# Nanobody variants against a bacterial DUF523 domain-containing protein

Target: MALPPILVSACLVGLCSRYDGVCRPSTVCLDALRGLAWVPCCPEQLGGLPTPRLAADIDGGDGEAVLAGAARIIAKDGADVTASFLRGAEECGKIAAMLGARRAFLKARSPSCAVTGVIGVTAALLRRQGLTLDEF

Starting nanobody (both chains are numbered sequentially): QVQLQESGGGLVQAGGSLRLSCAASGSFFDGYPLGWYRQAPGKEREFVAAIFYNDYTKYADSVKGRFTISRDNAKNTVYLQMNSLKPEDTAVYYCAVLGDPDDDEDYWGQGTQVTVSS

The predicted pose of the binder on its target:
Amino acid sequence: MALPPILVSACLVGLCSRYDGVCRPSTVCLDALRGLAWVPCCPEQLGGLPTPRLAADIDGGDGEAVLAGAARIIAKDGADVTASFLRGAEECGKIAAMLGARRAFLKARSPSCAVTGVIGVTAALLRRQGLTLDEF
Amino acid sequence: QVQLQESGGGLVQAGGSLRLSCAASGSFFDGYPLGWYRQAPGKEREFVAAIFYNDYTKYADSVKGRFTISRDNAKNTVYLQMNSLKPEDTAVYYCAVLGDPDDDEDYWGQGTQVTVSS
């Protein structure tokens, strides 16, 4: 029986989607994906943000608070990019649902993708959808 | 590990121009956005301008059309050309390397004073 594909943060597999535009693949993540089907996603690009862009962070809570409307995402120029982050999370959730994905490999210390510490917006949404999240 | 040194500040009359420079030392410019911020007395530090590895630029609305950020990679130097200066541009101007890959920490210079008299 074929396993559904794993959703993976695009930067972990070497796509140059980080805020700074730098390509930094994770060999640990790539090794864990070996022999498995996977689909890369960048929530921030799917939400319409450019590459490169100024880094953003959660203001006033965590990714759950952002989903609830209680916190915002603010870029280093003061721009409110909350709507872009929410749209990106929704698009990642849509991809996961369409593919029947049960797992996501997500980038640590990301306002979209972090699982431990301050959970990211996309991580929080995917967890609500029932995906098992692994952090890299 | 990165050291930033601003220069070029001073006193200027409204409508005048200044060019700020920020010399960088250490091994960086490897993709990090570079920027200028300013802090007026009694106010929080605010974004002024940024330049990216591909020379794309962003500006605060309050300076757009008057200020130009640029860089010279051979000299490891970032510039801020400030034209049509107004008294509300009076501030300490800080150069910054934005978004450290490890923790998204910024590195800041010590600042240079710009004073615009009416």

All structures and binding effects here were inferred by computation, not measured.

## Y32S, N54E, K58R and D102S

The binder's Tyr32 grazed target Asp20 and Arg24, and Asn54 rested on target Pro52. Lys58 formed a salt bridge with target Asp77, and Asp102 made a backbone hydrogen bond to target Arg109. Predicted binding deteriorated relative to the starting template. No reliable pose emerged, leaving the cause unclear.

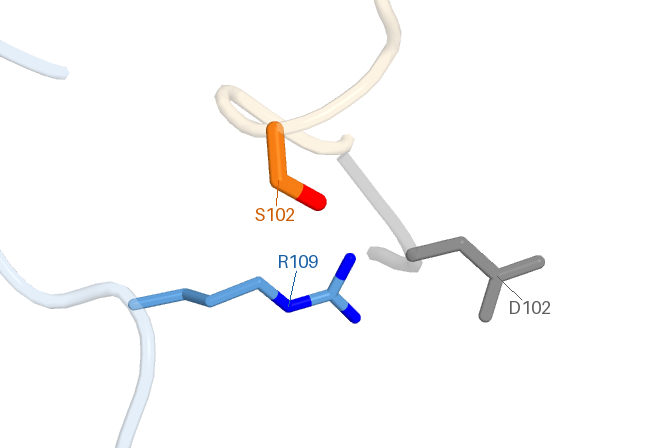
D102S near target Arg109, overlaid on the template's pose, with the old side chain gray, the new one orange and target residues blue. Here and below, any dashes link polar atoms that lie close in one sampled model; some don't hold up in repeat predictions, and the text doesn't count them.

## G31P, L98Q, D100T and D102F

The binder's Gly31 brushed target Asp20 and Val22, Leu98 lay against target Lys76, Asp100 grazed target Tyr19, and Asp102 bonded to target Arg109. With these swaps, the modelled binder held the target less firmly. Its position was uncertain, though losing leucine's hydrophobic contact may have contributed.

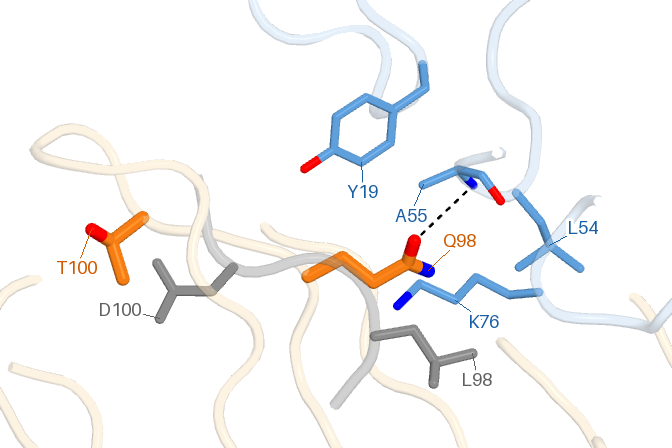
L98Q and D100T near target Tyr19, Leu54, Ala55 and Lys76.

## F52I, Y53D and K58R

In CDR2, Phe52 covered target Pro52, Arg53 and Leu54, Tyr53 met target Gly21 and Pro52, and Lys58 paired with target Asp77. The computed effect on binding was unfavorable. No dependable pose was found, but removing two aromatic rings plausibly cost packing surface.

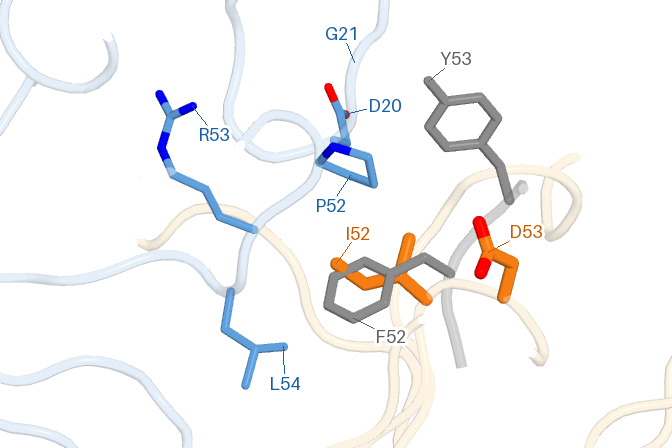
F52I and Y53D beside target Asp20, Gly21, Pro52, Arg53 and Leu54.

## D100G

Asp100, in the binder's CDR3, only skimmed target Tyr19. The variant's predicted affinity increased greatly, and it became the template. Gly100 made similarly little contact, but binder Asp103 now packed against target Tyr19 and hydrogen-bonded to it. Glycine's small size and flexibility probably let the loop settle, helping a nearby residue engage.

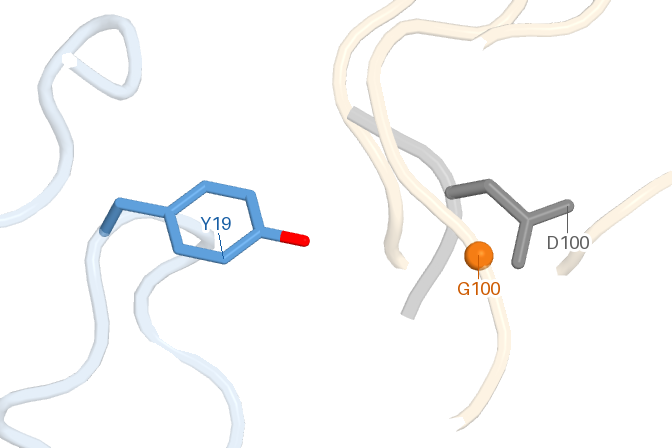
D100G beside target Tyr19.

## G100L

The template's Gly100 lay at the edge of target Tyr19. By the model's reckoning, the leucine variant was a much weaker binder. It had no trustworthy pose, consistent with this position needing little bulk or a backbone shape that suits glycine.

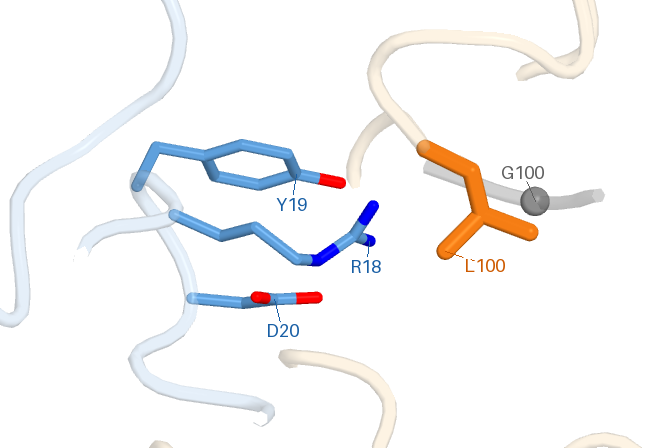
G100L near target Arg18, Tyr19 and Asp20.

## P33Y

Pro33, in CDR1, nestled against target Tyr19 and Asp20. Predicted binding deteriorated sharply. The variant could not be placed with confidence; tyrosine may have been too large, or proline's rigidity may have mattered.

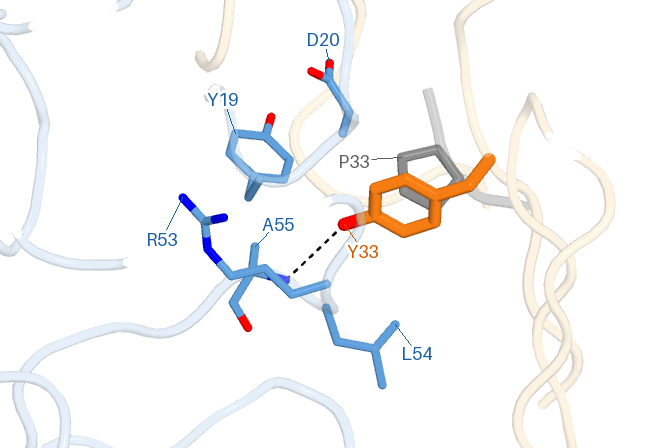
P33Y among target Tyr19, Asp20, Arg53, Leu54 and Ala55.

## K58Y, G99A and P101R

The binder's Lys58 paired with target Asp77, Gly99 grazed target Tyr19, and Pro101 had no lasting contact. The modelled variant held the target less firmly, so the template stayed.

Tyr58 hydrogen-bonded to target Pro52's backbone and packed against target Arg53 and Leu54. Ala99 made a backbone hydrogen bond to target Lys76, while Arg101 formed a salt bridge with target Asp57 and reached target Arg109, Pro111 and Val118. However, binder Tyr53 left target Pro52, and binder Asp103 lost a salt bridge with target Lys107. These mixed changes do not clearly explain the decline.

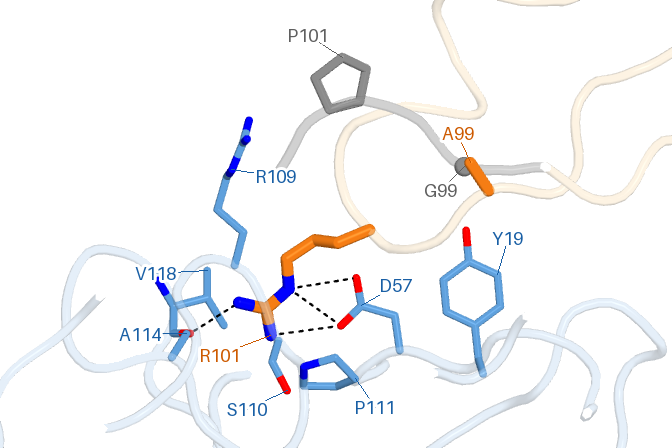
P101R and G99A near target Tyr19, Asp57, Arg109, Pro111 and Val118, with the old binder overlaid on the new pose.

## D55G, G99A, P101R and D102E

The binder's Asp55 and Pro101 had no stable contacts, Gly99 brushed target Tyr19, and Asp102 now had a salt bridge with target Arg109. The computed effect was favorable, and all four swaps entered the template.

Ala99 again bonded to target Lys76, and Arg101 paired with target Asp57. Glu102 lay along target Tyr19, Arg109 and Ser110, with a backbone hydrogen bond to that arginine. Binder Gly100 gained a backbone bond to target Tyr19. In CDR2, Gly55 made no steady contact, Tyr53 withdrew and Tyr56 met target Pro52. Glutamate's longer reach may have complemented Arg101, but no swap was isolated.

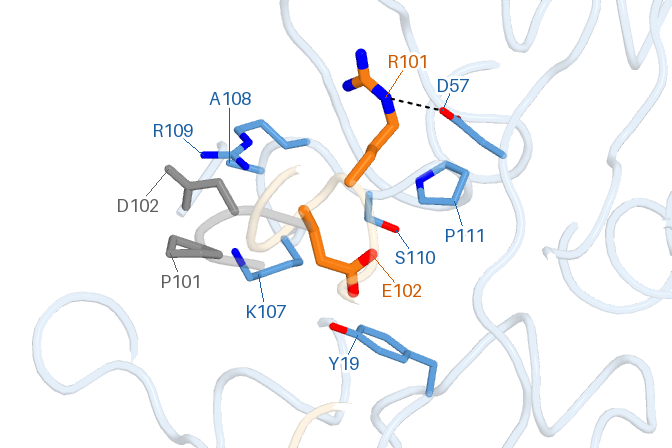
D102E and P101R near target Tyr19, Asp57, Arg109 and Ser110, with the old binder overlaid on the new pose.

## A99M, G100R and R101Y

The binder's Ala99 and Gly100 made backbone hydrogen bonds to target Lys76 and Tyr19 respectively, and Arg101 paired with target Asp57. Predicted affinity decreased steeply.

Both backbone bonds survived, but Tyr101 traded the salt bridge for contact with target Arg109. Arg100 paired with target Glu44 yet approached the like-charged target Arg53. Binder Glu102 and Asp103 stopped packing on target Tyr19, suggesting that the added bulk displaced the loop.

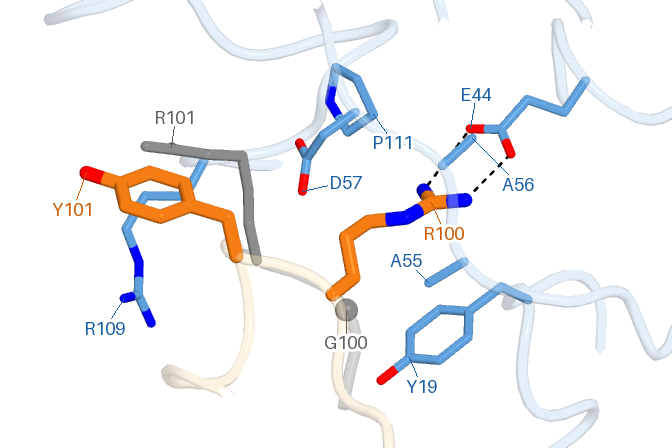
G100R and R101Y among target Tyr19, Glu44, Asp57, Arg109 and Pro111.

## Y32H, Y56L, E102P and D106T

The binder's Tyr32 skimmed the target's Arg18–Asp20 stretch and Arg24, and Tyr56 rested on target Pro52. Glu102 contacted target Tyr19, Arg109 and Ser110, while Asp106 had a salt bridge with target Lys76. The model judged this variant a far weaker binder.

His32 remained peripheral and Leu56 kept its packing, but Pro102 touched only target Arg109, and Thr106 replaced the salt bridge with a hydrogen bond. Binder Asp103 lost its hold on target Arg18 and Tyr19. Proline, which restricts the backbone and lacks an amide hydrogen, may have disrupted CDR3.

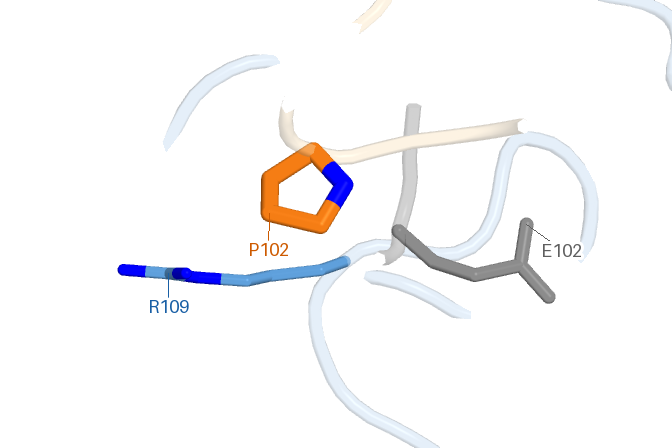
E102P beside target Arg109, with the old binder overlaid on the new pose.

## G31R, Y53L and K58Y

The binder's Gly31 grazed target Asp20 and Val22, Tyr53 had no persistent contact, and Lys58 still paired with target Asp77. Predicted binding improved, making this the template.

Arg31 and Leu53 only brushed target Arg24 and Val22, respectively. Tyr58 again lay across target Arg53 and Leu54 and bonded to target Pro52's backbone. Binder Phe52 gained contact with target Asp20, while binder Asp106 lost its salt bridge. Tyrosine's ring and hydroxyl seem suited to this loop, but K58Y had also appeared in a variant predicted to be weaker, so accompanying swaps probably mattered.

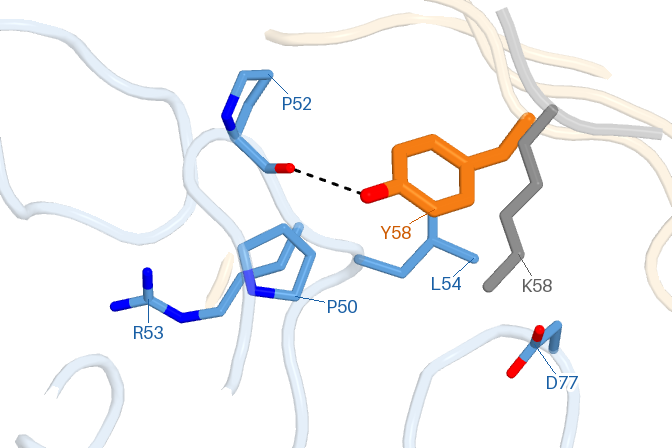
K58Y beside target Pro50, Pro52, Arg53, Leu54 and Asp77.

## L98G

The binder's Leu98 pressed against target Lys76. With glycine there, the modelled binder held the target much less firmly. Gly98 only skimmed target Tyr19, Ala55 and Lys76, and framework Tyr37 lost its hydrogen bond to that lysine's backbone. Leucine probably supported both the lysine's hydrocarbon chain and the neighboring bond.

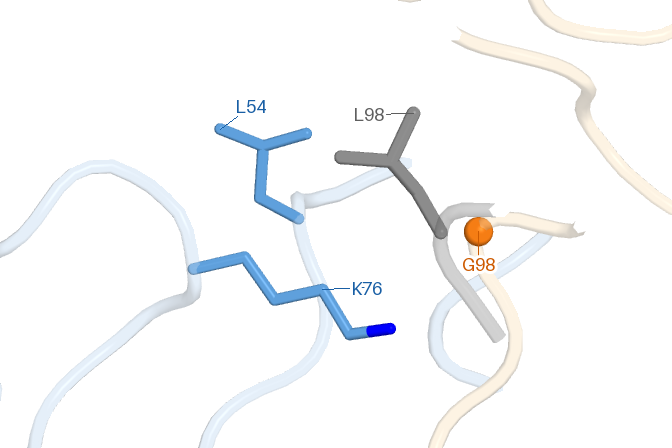
L98G near target Leu54 and Lys76.

## Y56F, A99Y, R101N and E102Y

The binder's Tyr56 touched target Pro52, and Ala99 bonded to target Lys76. Arg101 engaged target Asp57 and the backbone of target Arg109 and Ser110, while Glu102 met target Tyr19 and Arg109. The computed effect was strongly unfavorable, and no convincing pose emerged. Lost charges and crowding in CDR3 are both possible causes.

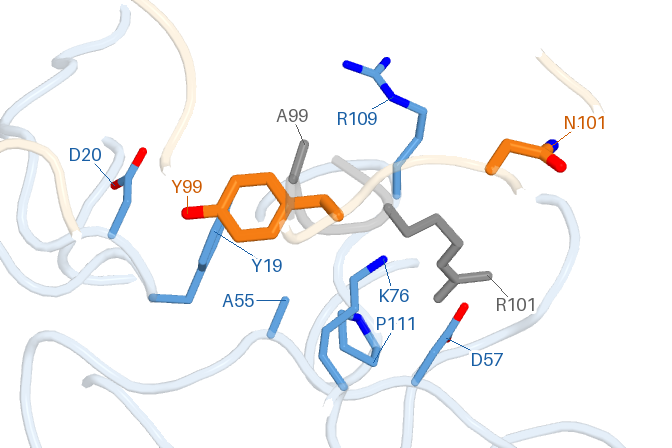
A99Y and R101N near target Tyr19, Asp57, Lys76 and Arg109, overlaid on the template's pose.

## F52Y, L53F, N54D and Y58H

The binder's Phe52 spanned target Tyr19, Asp20 and Pro52–Leu54, and Tyr58 also engaged that last stretch. Binder Leu53 and Asn54 grazed target Val22 and Pro52, respectively. Predicted affinity decreased greatly.

Tyr52 bonded to target Arg53's backbone but stopped packing on target Tyr19 and Leu54. His58 kept only target Leu54, Phe53 rested on target Val22, and Asp54 had no steady partner. Binder Pro33 also left target Asp20. The new contacts apparently could not repay the lost packing.

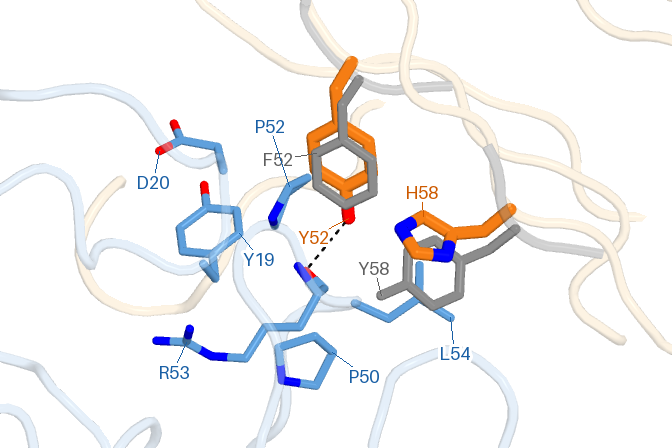
F52Y and Y58H among target Tyr19, Asp20, Pro52, Arg53 and Leu54.

## N54F, Y56M, L98G and E102Q

The binder's Asn54 grazed target Pro52, which Tyr56 packed against. Leu98 supported target Lys76, and Glu102 met target Tyr19 and Arg109. The model rated the variant a much weaker binder and gave no reliable pose. L98G, damaging alone, could account for this without implicating the other swaps.

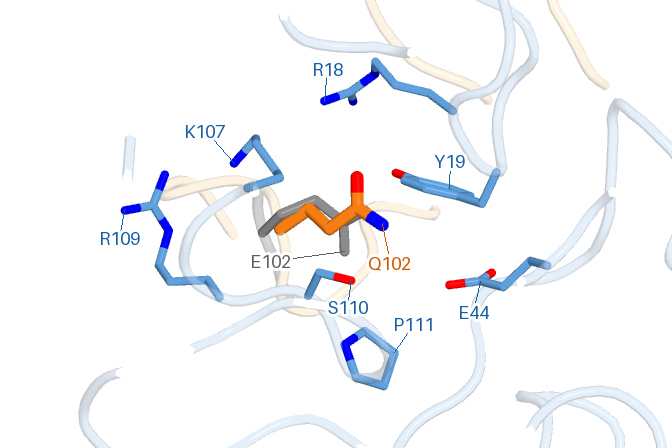
E102Q near target Arg18, Tyr19, Arg109 and Ser110.

## The resulting design

The best design carried G31R, Y53L, D55G, K58Y, G99A, D100G, P101R and D102E. It was predicted to bind far better than the start, with a confidently modelled interface.

Its sequence: QVQLQESGGGLVQAGGSLRLSCAASGSFFDRYPLGWYRQAPGKEREFVAAIFLNGYTYYADSVKGRFTISRDNAKNTVYLQMNSLKPEDTAVYYCAVLAGREDDEDYWGQGTQVTVSS

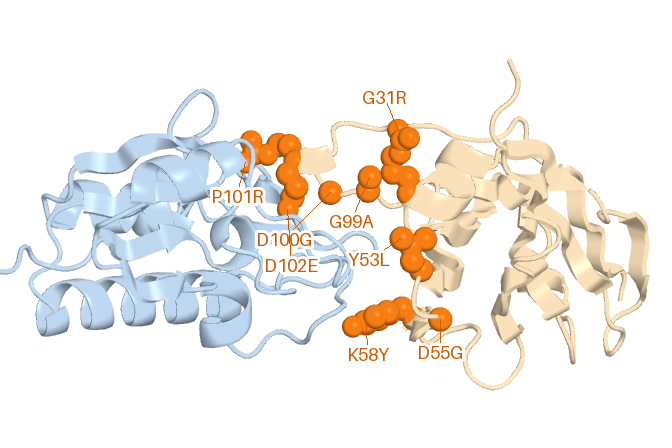
The whole complex, with the target pale blue, the binder pale orange and side chains that differ from the start as orange spheres.

## What the target wants

Single swaps gave the clearest evidence. The predictions favored compact Pro33 against target Asp20, hydrophobic Leu98 against target Lys76, and flexible Gly100 beside target Tyr19.

Combined swaps and modelled contacts suggested aromatic Phe52, Tyr56 and Tyr58 along the target's Pro52–Leu54 loop, supported by framework Phe47 on target Leu54 and Asp77 and by Tyr37 at target Lys76. In CDR3, they favored small Ala99, positive Arg101 facing target Asp57, and acidic Glu102 and Asp103 around target Arg18, Tyr19 and Arg109, although Asp103 also sat near the like-charged target Asp20.

The predictions argued against bulk at binder positions 33 and 100, removing Leu98's side chain and, less certainly, proline at 102 or trading CDR2's broad packing for isolated polar contacts.